# Shaping a minibinder against archaeal prefoldin subunit beta

The target is prefoldin subunit beta, from Archaea: MTELNEEMKKELVEYQNMQQQLQLILLQKQQIQIQLNETERAEEELKKSEGKFYRFAGSVLIPKEKEVLKKELKEEKESLELRKSVIQKQEEKITERMNSVRKKFEEYGRGPGGNKSVGDEASAA

The starting minibinder is: GKKFTITGKSFFEFARKNGSRVRAIVVEFFKRVMKMPEKEAVKNADQMIEAFRKDGENVLIIIEEYSEANQ

This is the structural model for those sequences.
Amino acid sequence: MTELNEEMKKELVEYQNMQQQLQLILLQKQQIQIQLNETERAEEELKKSEGKFYRFAGSVLIPKEKEVLKKELKEEKESLELRKSVIQKQEEKITERMNSVRKKFEEYGRGPGGNKSVGDEASAA
Amino acid sequence: GKKFTITGKSFFEFARKNGSRVRAIVVEFFKRVMKMPEKEAVKNADQMIEAFRKDGENVLIIIEEYSEANQ
Repeated sequence: MTELNEEMKKELVEYQNMQQQLQLILLQKQQIQIQLNETERAEEELKKSEGKFYRFAGSVLIPKEKEVLKKELKEEKESLELRKSVIQKQEEKITERMNSVRKKFEEYGRGPGGNKSVGDEASAA
Repeated sequence: GKKFTITGKSFFEFARKNGSRVRAIVVEFFKRVMKMPEKEAVKNADQMIEAFRKDGENVLIIIEEYSEANQ
């Protein structure tokens, strides 16, 4: 009981850390999705447009051929899709770990953060 | 970072509505939205406005958020 109570404390701290990590992962995923939407919008406008095309490179406005710009946007989209896939796997992995910890606390009592319904008092924070 | 696409159609509609304030508004866009220092924002704004003025309604410009690495 005393050793189990200390293990539960360690897992609670780990769970809180995972919650913070998950928040960062979700923000990164949102940022990637915003960049994907912007790139797709640029692709759509490029398809509809005829004439002259430019892209800023830092503080320099550079003329671009339509096919070159189309290729650049496609490559950027593919890179973002790969990053999104990686961040989605990270989200899944941390969610599974958090669910595992939550199930342990449900077996001991009242679910995440509910250590007090079972047995021994905590000896330290 | 952020990416914006500006077409000649949208730029000239914007310019028609805003008249003499166009340059100031575009500078603020580069400063606040694209995160540029003022010097670079003014340079970019003048380049963009000149491209639209010179080449007319059939211009498309892609703008990306400022990065020190791209300086």

All structures and binding outcomes described here are computed predictions, not measurements.

## The binder's N-terminus and third helix

Does K3R/K43R in the binder confer improved recognition of the target?

Prediction: No, recognition worsens greatly, and the starting design remains the parent. Binder Lys3, in the first strand, lies against target Glu38, Thr39 and Leu73 and forms a salt bridge with Glu76, close to the target's positive Arg55. Binder Lys43, in the third helix, only grazes target Ser59. The mutant cannot be placed reliably on the target. A bulkier arginine may fit poorly beside Arg55, but the two mutations cannot be judged separately.

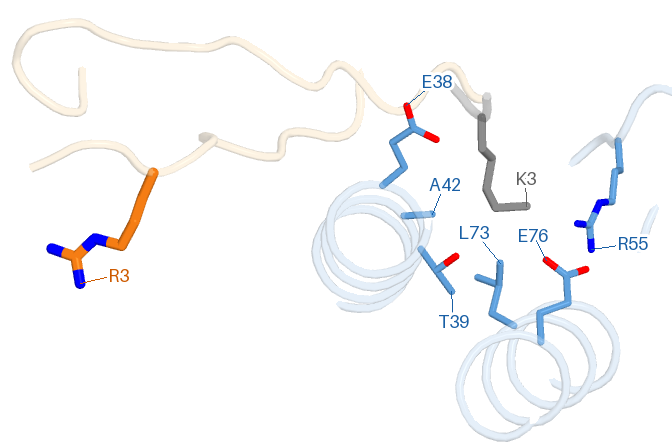
K3R laid onto the parent's pose, with the old side chain gray, the new one orange, and target residues, including Glu38, Arg55 and Glu76, blue. The close-ups each come from a single predicted structure, whose polar contacts are dashed; the discussion ignores those that don't recur across predictions.

Would the binder bind better or worse after G1N/N44T?

Prediction: Worse, apparently, so the parent stays. Binder position 1 skims target Gln35 and Glu38 with either residue. In the third helix, Asn44 touches target Phe56 and Ser59 and hydrogen-bonds to the backbone of Gly58, whereas threonine keeps only Phe56. Its branched side chain may sit awkwardly here, though G1N could also contribute.

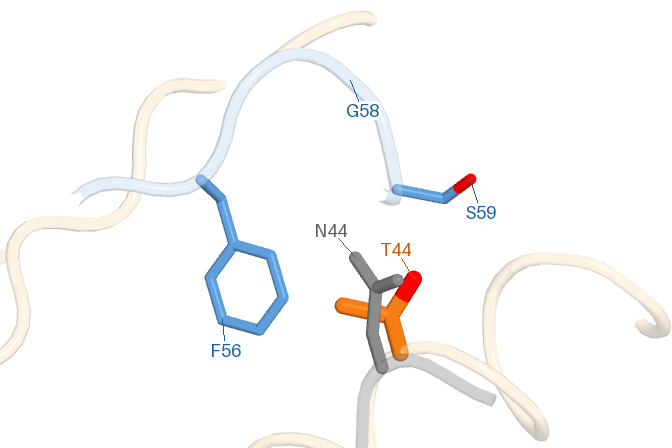
N44T beside target Phe56, Gly58 and Ser59.

Can you tell me whether the K2R mutant binds more tightly or more loosely than the parent?

Prediction: More tightly, and it becomes the new parent. Binder Lys2 hardly reaches target Glu38. Arginine forms a salt bridge with that glutamate and rests against target Ile34, while binder Thr5 gains contact with target Ala42. Arginine's longer reach and broad charged tip plausibly suit this acidic spot on the target's helix.

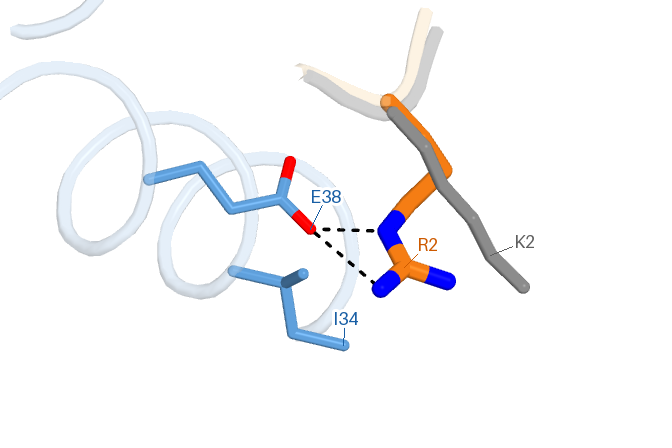
K2R with target Ile34 and Glu38.

Say we engineer K3Y into the binder. Gain, loss, or no real change in binding?

Prediction: Loss, so Lys3 stays. Tyrosine keeps the backbone hydrogen bond to target Glu38 and replaces the like-charge encounter with target Arg55 by a hydrogen bond. However, it gives up the salt bridge to Glu76 and the contacts with Thr39 and Leu73. Among other shifts, binder Arg2 leaves target Ile34. The new hydrogen bond seems too little to repay those losses.

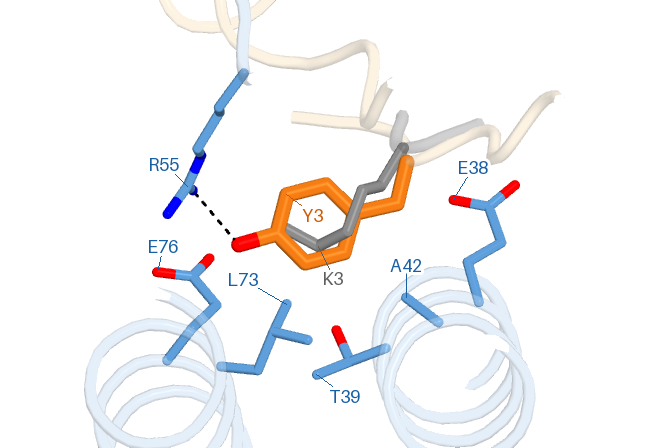
K3Y among target Glu38, Thr39, Arg55, Leu73 and Glu76.

## The paired strands and their surroundings

Would R2K/L60K hurt how this binder sticks to the target?

Prediction: Yes, badly, and neither mutation is kept. Binder Leu60, in the second strand, pairs its backbone with target Lys52 and Tyr54 and nestles its side chain against Glu45, Leu46 and Phe53. No dependable complex emerges for the mutant. R2K removes the arginine that bridges to target Glu38, but merely restores the starting residue. That points to L60K for the further damage, probably because it puts a charge into a largely nonpolar site.

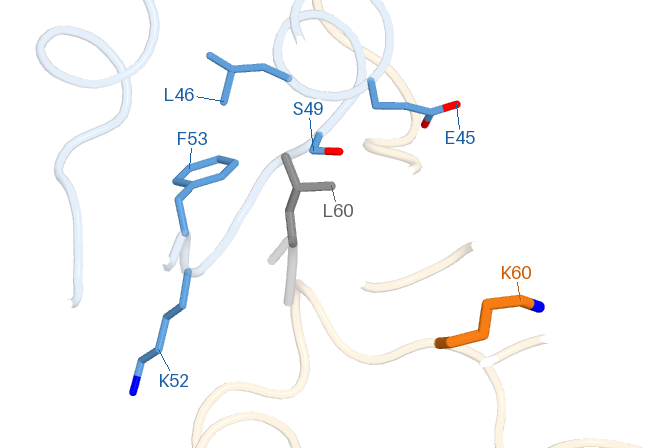
L60K laid onto the parent's pose, near target Glu45, Leu46 and Phe53.

Does E64K improve recognition of the target?

Prediction: No, recognition worsens, and the parent is retained. Binder Glu64, farther along the second strand, forms a salt bridge with target Arg55 while sitting near the negative target Glu76. Lysine removes the repulsion with Glu76, but loses the bridge and faces Arg55 with a like charge. Of the two target neighbors, Arg55 appears to decide which charge belongs here.

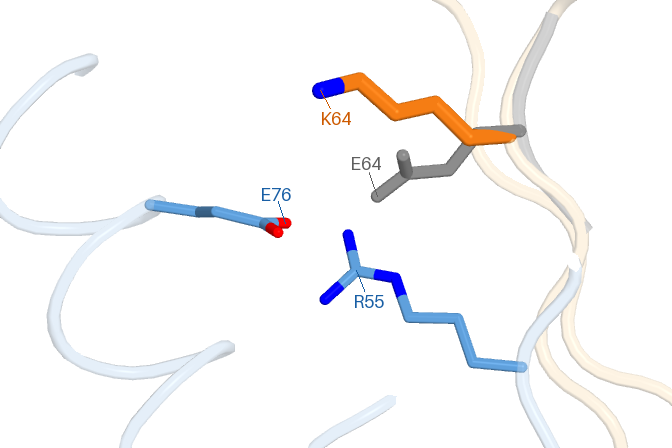
E64K with target Arg55 and Glu76.

Is binding better or worse after V59A?

Prediction: Better, and V59A joins K2R in the parent. Binder Val59, in the loop before the second strand, leans on target Tyr54; alanine only brushes target Lys52. Binder Ala51 now meets Tyr54, and binder Asn58 trades its backbone hydrogen bond with Lys52 for one to target Ser49. Binder Asp55 loses its salt bridge to Lys52. The smaller side chain may let the loop and helix settle more comfortably, although this mixed exchange offers no clear explanation.

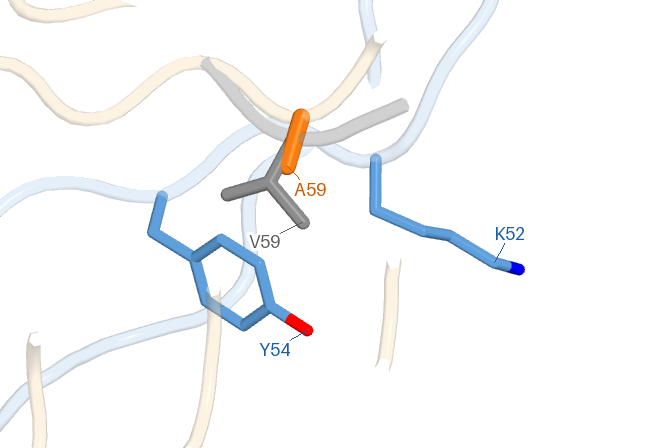
V59A next to target Lys52 and Tyr54.

Would you say the N44A/E64D mutant holds the target more tightly or more loosely than the parent does?

Prediction: More tightly, and both mutations are carried forward. Binder Ala44 gives up the hydrogen bond to target Gly58, so that bond seems dispensable. Unlike the earlier threonine, it stays against both target Phe56 and Ser59, and alanine generally favors a helix. Binder Asp64 preserves the salt bridge to target Arg55 with a shorter side chain, still near Glu76. Either mutation, or both, could supply the benefit.

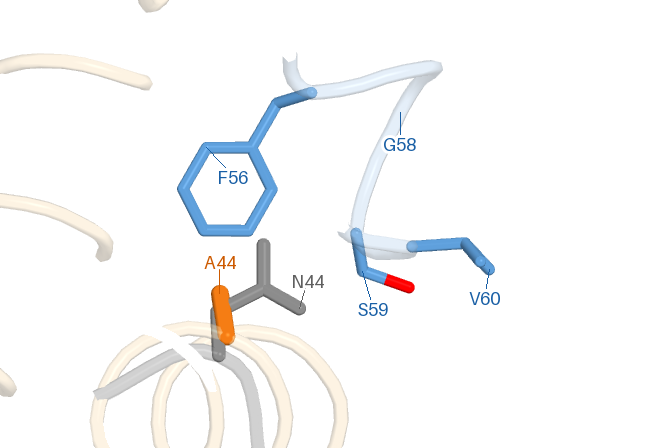
N44A with target Phe56, Gly58, Ser59 and Val60.

Would M48L weaken the binder's grip?

Prediction: No, it likely has no real effect, and Met48 stays. From the binder's third helix, methionine and leucine both rest on target Phe56. One nonpolar side chain seems to cover the ring about as well as the other.

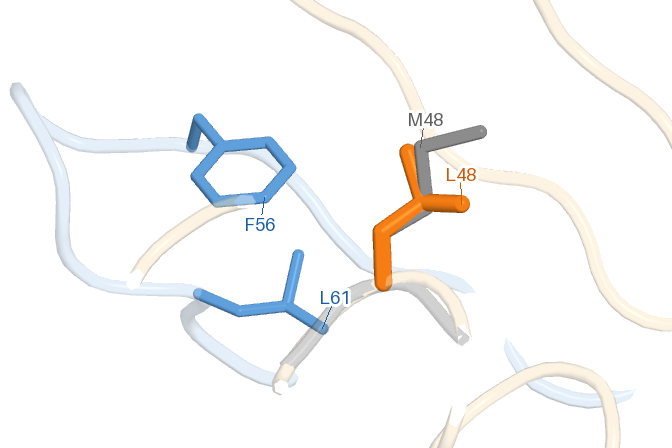
M48L near target Phe56 and Leu61.

Suppose we build in T7K. Is that a gain, a loss, or no real change?

Prediction: No real change, so the parent keeps Thr7. This first-strand threonine scarcely meets target Glu45, while lysine lies along it and forms a salt bridge. An added ion pair need not pay: stripping water from the charges and restraining a flexible side chain may cancel the attraction.

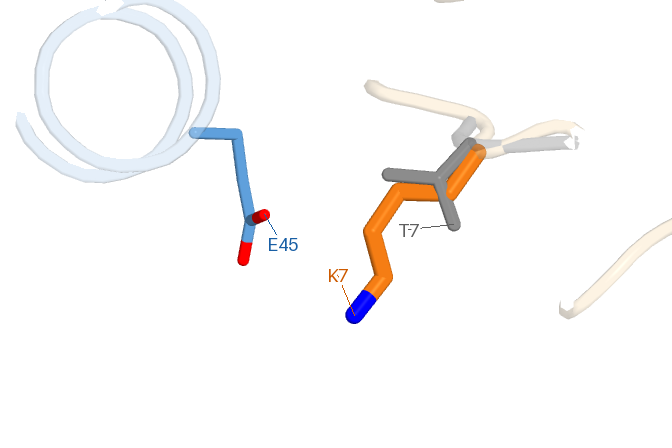
T7K beside target Glu45.

Does L60V give better recognition of the target?

Prediction: No; recognition is essentially unaffected, and Leu60 stays. Valine preserves the backbone pairing with target Lys52 and Tyr54 and still touches Phe53, but no longer reaches Glu45 or Leu46. Elsewhere, binder Thr5 gains a backbone hydrogen bond to target Arg41. A smaller nonpolar residue that suits a strand appears sufficient at position 60.

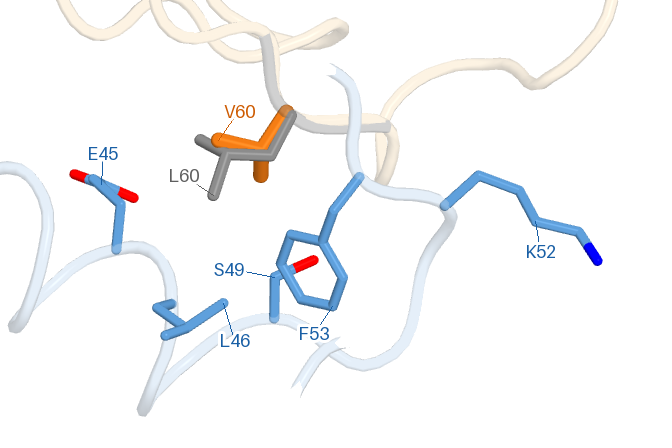
L60V among target Glu45, Leu46, Lys52 and Phe53.

Would the binder do better or worse with K3N/I62R?

Prediction: Far worse, and the parent stands. Binder Asn3 has only glancing contact with target Glu38 and Glu76, losing lysine's packing, salt bridge and backbone hydrogen bond. Binder Ile62 pairs its backbone with target Tyr54 and Phe56 and fits against Arg55, Leu69 and Leu73. Arginine keeps the pairing and even bridges to Glu76, but loses Leu69 and brings positive charge beside Arg55. Both mutations look costly, and their shares cannot be separated.

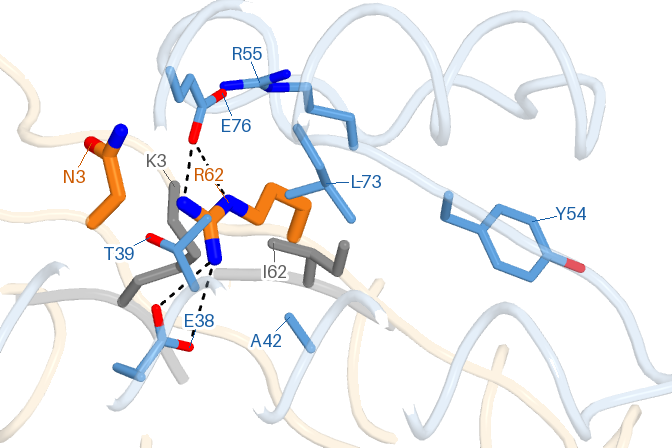
K3N/I62R with target residues including Glu38, Tyr54, Arg55, Leu73 and Glu76.

## The target's hairpin and the interface rim

Could you tell me whether E40S/N58L makes binding tighter or looser than the parent's?

Prediction: Much looser, unfortunately, so both mutations are dropped. In the parent, third-helix Glu40 touches and hydrogen-bonds to target Ser59, and loop residue Asn58 makes a backbone hydrogen bond to target Ser49. The mutant has no trustworthy bound structure to inspect. Serine may be too short to reach, or leucine may disfavor a loop shape that asparagine allows, but the cause remains open.

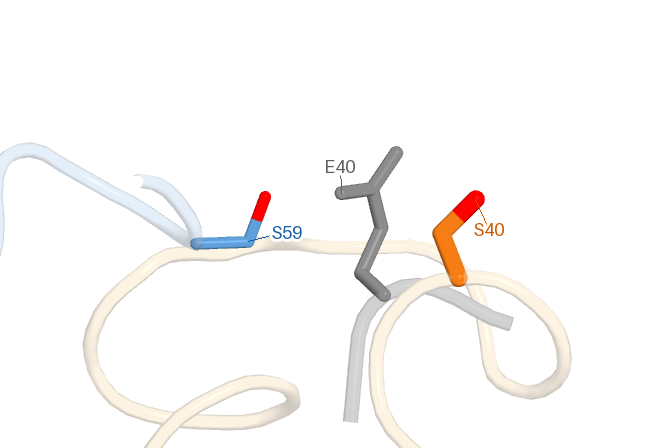
E40S laid onto the parent's pose, beside target Ser59.

Say we introduce R2H. Does binding gain, lose, or hardly change?

Prediction: It hardly changes, and Arg2 is kept. Histidine stays against target Glu38, with a hydrogen bond in place of arginine's salt bridge. Since lysine made little contact from this binder position, actually engaging Glu38 seems to matter more than carrying a positive charge.

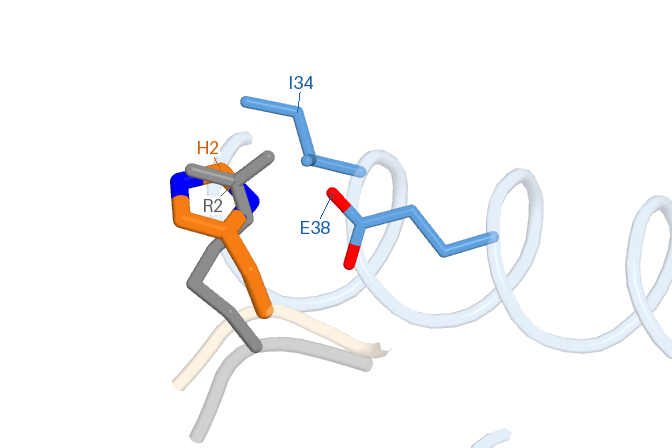
R2H with target Ile34 and Glu38.

Would E40H/L60M hurt the binder's hold on the target?

Prediction: No, there is likely no real effect, and the parent is unchanged. Binder His40 still touches target Ser59 without the hydrogen bond, suggesting that this bond is not essential. Binder Met60 retains leucine's contacts and backbone pairing and also reaches target Ala42. Although the mutations come together, the result fits a site at position 60 that accepts several nonpolar shapes.

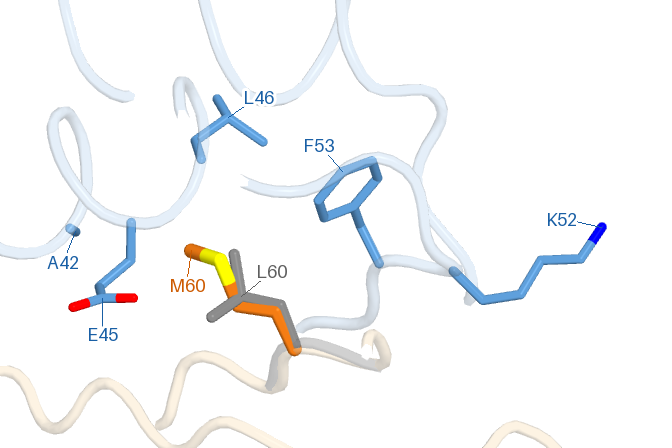
L60M among target Ala42, Glu45, Leu46 and Phe53.

Does Q47M confer better recognition?

Prediction: No; recognition is about the same, and Gln47 remains. This third-helix glutamine hydrogen-bonds to the backbone of target Ser59 and Leu61. Methionine cannot replace those bonds, but lies against target Val60 as well as Leu61, while binder Glu40 loses its packing against Ser59. Added nonpolar contact may roughly balance what is lost.

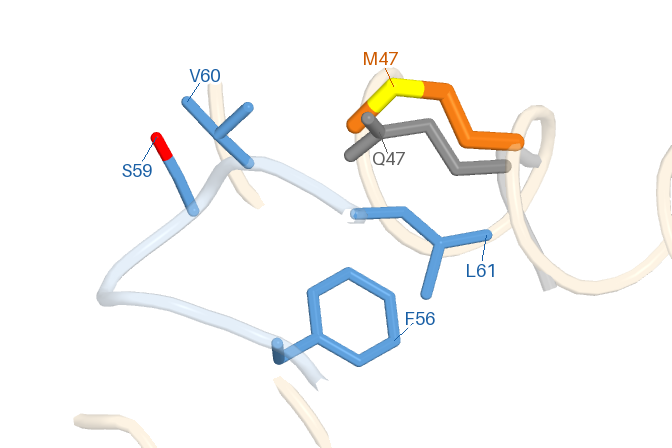
Q47M near target Phe56, Ser59, Val60 and Leu61.

Would binding be better or worse after M48F?

Prediction: Neither, it should be similar, so the parent keeps Met48. Phenylalanine sits against target Phe56, just as methionine and leucine do. Nonpolar cover seems to be enough here, with no evident reward for an aromatic ring.

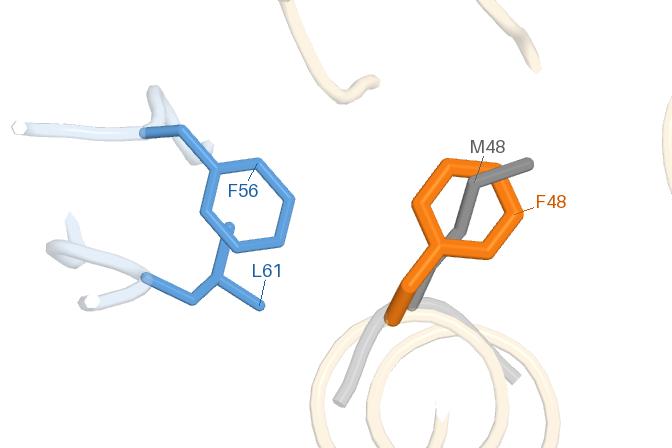
M48F beside target Phe56 and Leu61.

Would you expect the K43M mutant to bind more tightly or more loosely than the parent?

Prediction: Neither; it binds about as well and is not carried forward. Binder Lys43 only skirts target Ser59 and Val60, and methionine makes no lasting contact. This tolerance hints that K3R was the more damaging half of K3R/K43R, although methionine is no direct test of arginine.

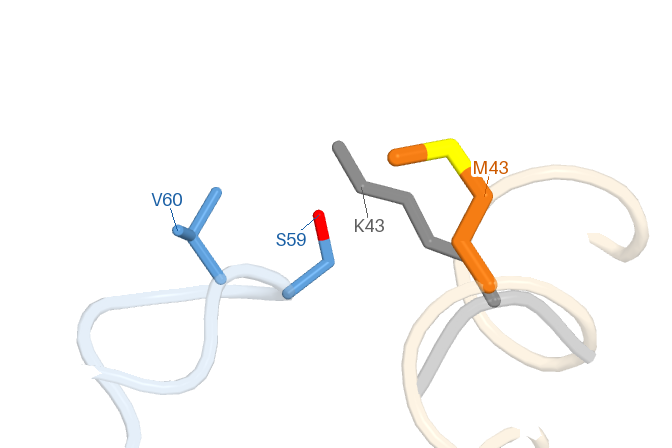
K43M with target Ser59 and Val60.

Suppose we make Y66F. Gain, loss, or no real change in binding?

Prediction: No real change, and Tyr66 stays. Neither residue in this binder loop keeps steady contact with the target, so removing the hydroxyl presumably takes nothing from the interface.

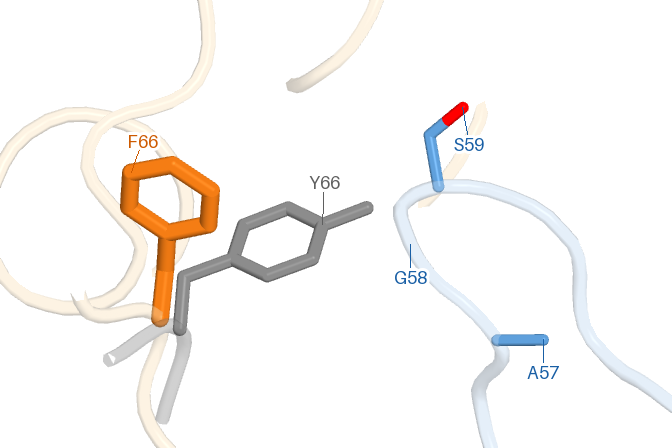
Y66F with target Ala57, Gly58 and Ser59.

## The whole interface

The best design carries K2R/N44A/V59A/E64D and is predicted to bind far better than the start, with a confidently modelled interface.

Its sequence is: GRKFTITGKSFFEFARKNGSRVRAIVVEFFKRVMKMPEKEAVKAADQMIEAFRKDGENALIIIDEYSEANQ

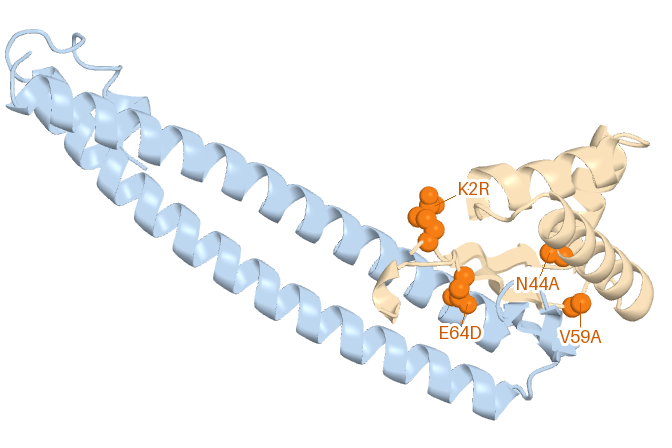
The final complex, with the target pale blue, the binder pale orange, and the side chains changed by K2R/N44A/V59A/E64D as orange spheres.

What, then, does this target want from a binder? The predictions favor a strand that pairs with the backbone of target Lys52, Tyr54 and Phe56 and carries nonpolar side chains at binder positions 60 to 63. Leucine, valine and methionine all appear acceptable at 60, while Ile62 reaches target Leu69 and Leu73. Binder Phe30, Ala44, Met48, Ile61 and Ile63 surround target Phe56, with leucine or phenylalanine serving about equally at 48. Alanine is favored over valine at 59, and it does well at 44 in combination with Asp64.

Around this core, the predictions favor well-placed polar groups: arginine or histidine at binder position 2 for target Glu38, lysine at 3 for target Glu76, and an acid at 64 for target Arg55. An extra salt bridge from position 7, methionine at 43 or 47, and phenylalanine at 66 bring no expected advantage.

The predictions argue against tyrosine at binder position 3 and lysine at 60 or 64. On the less direct evidence of paired mutations, they also discourage arginine or asparagine at 3, threonine at 44, arginine at 62, and serine at 40 together with leucine at 58.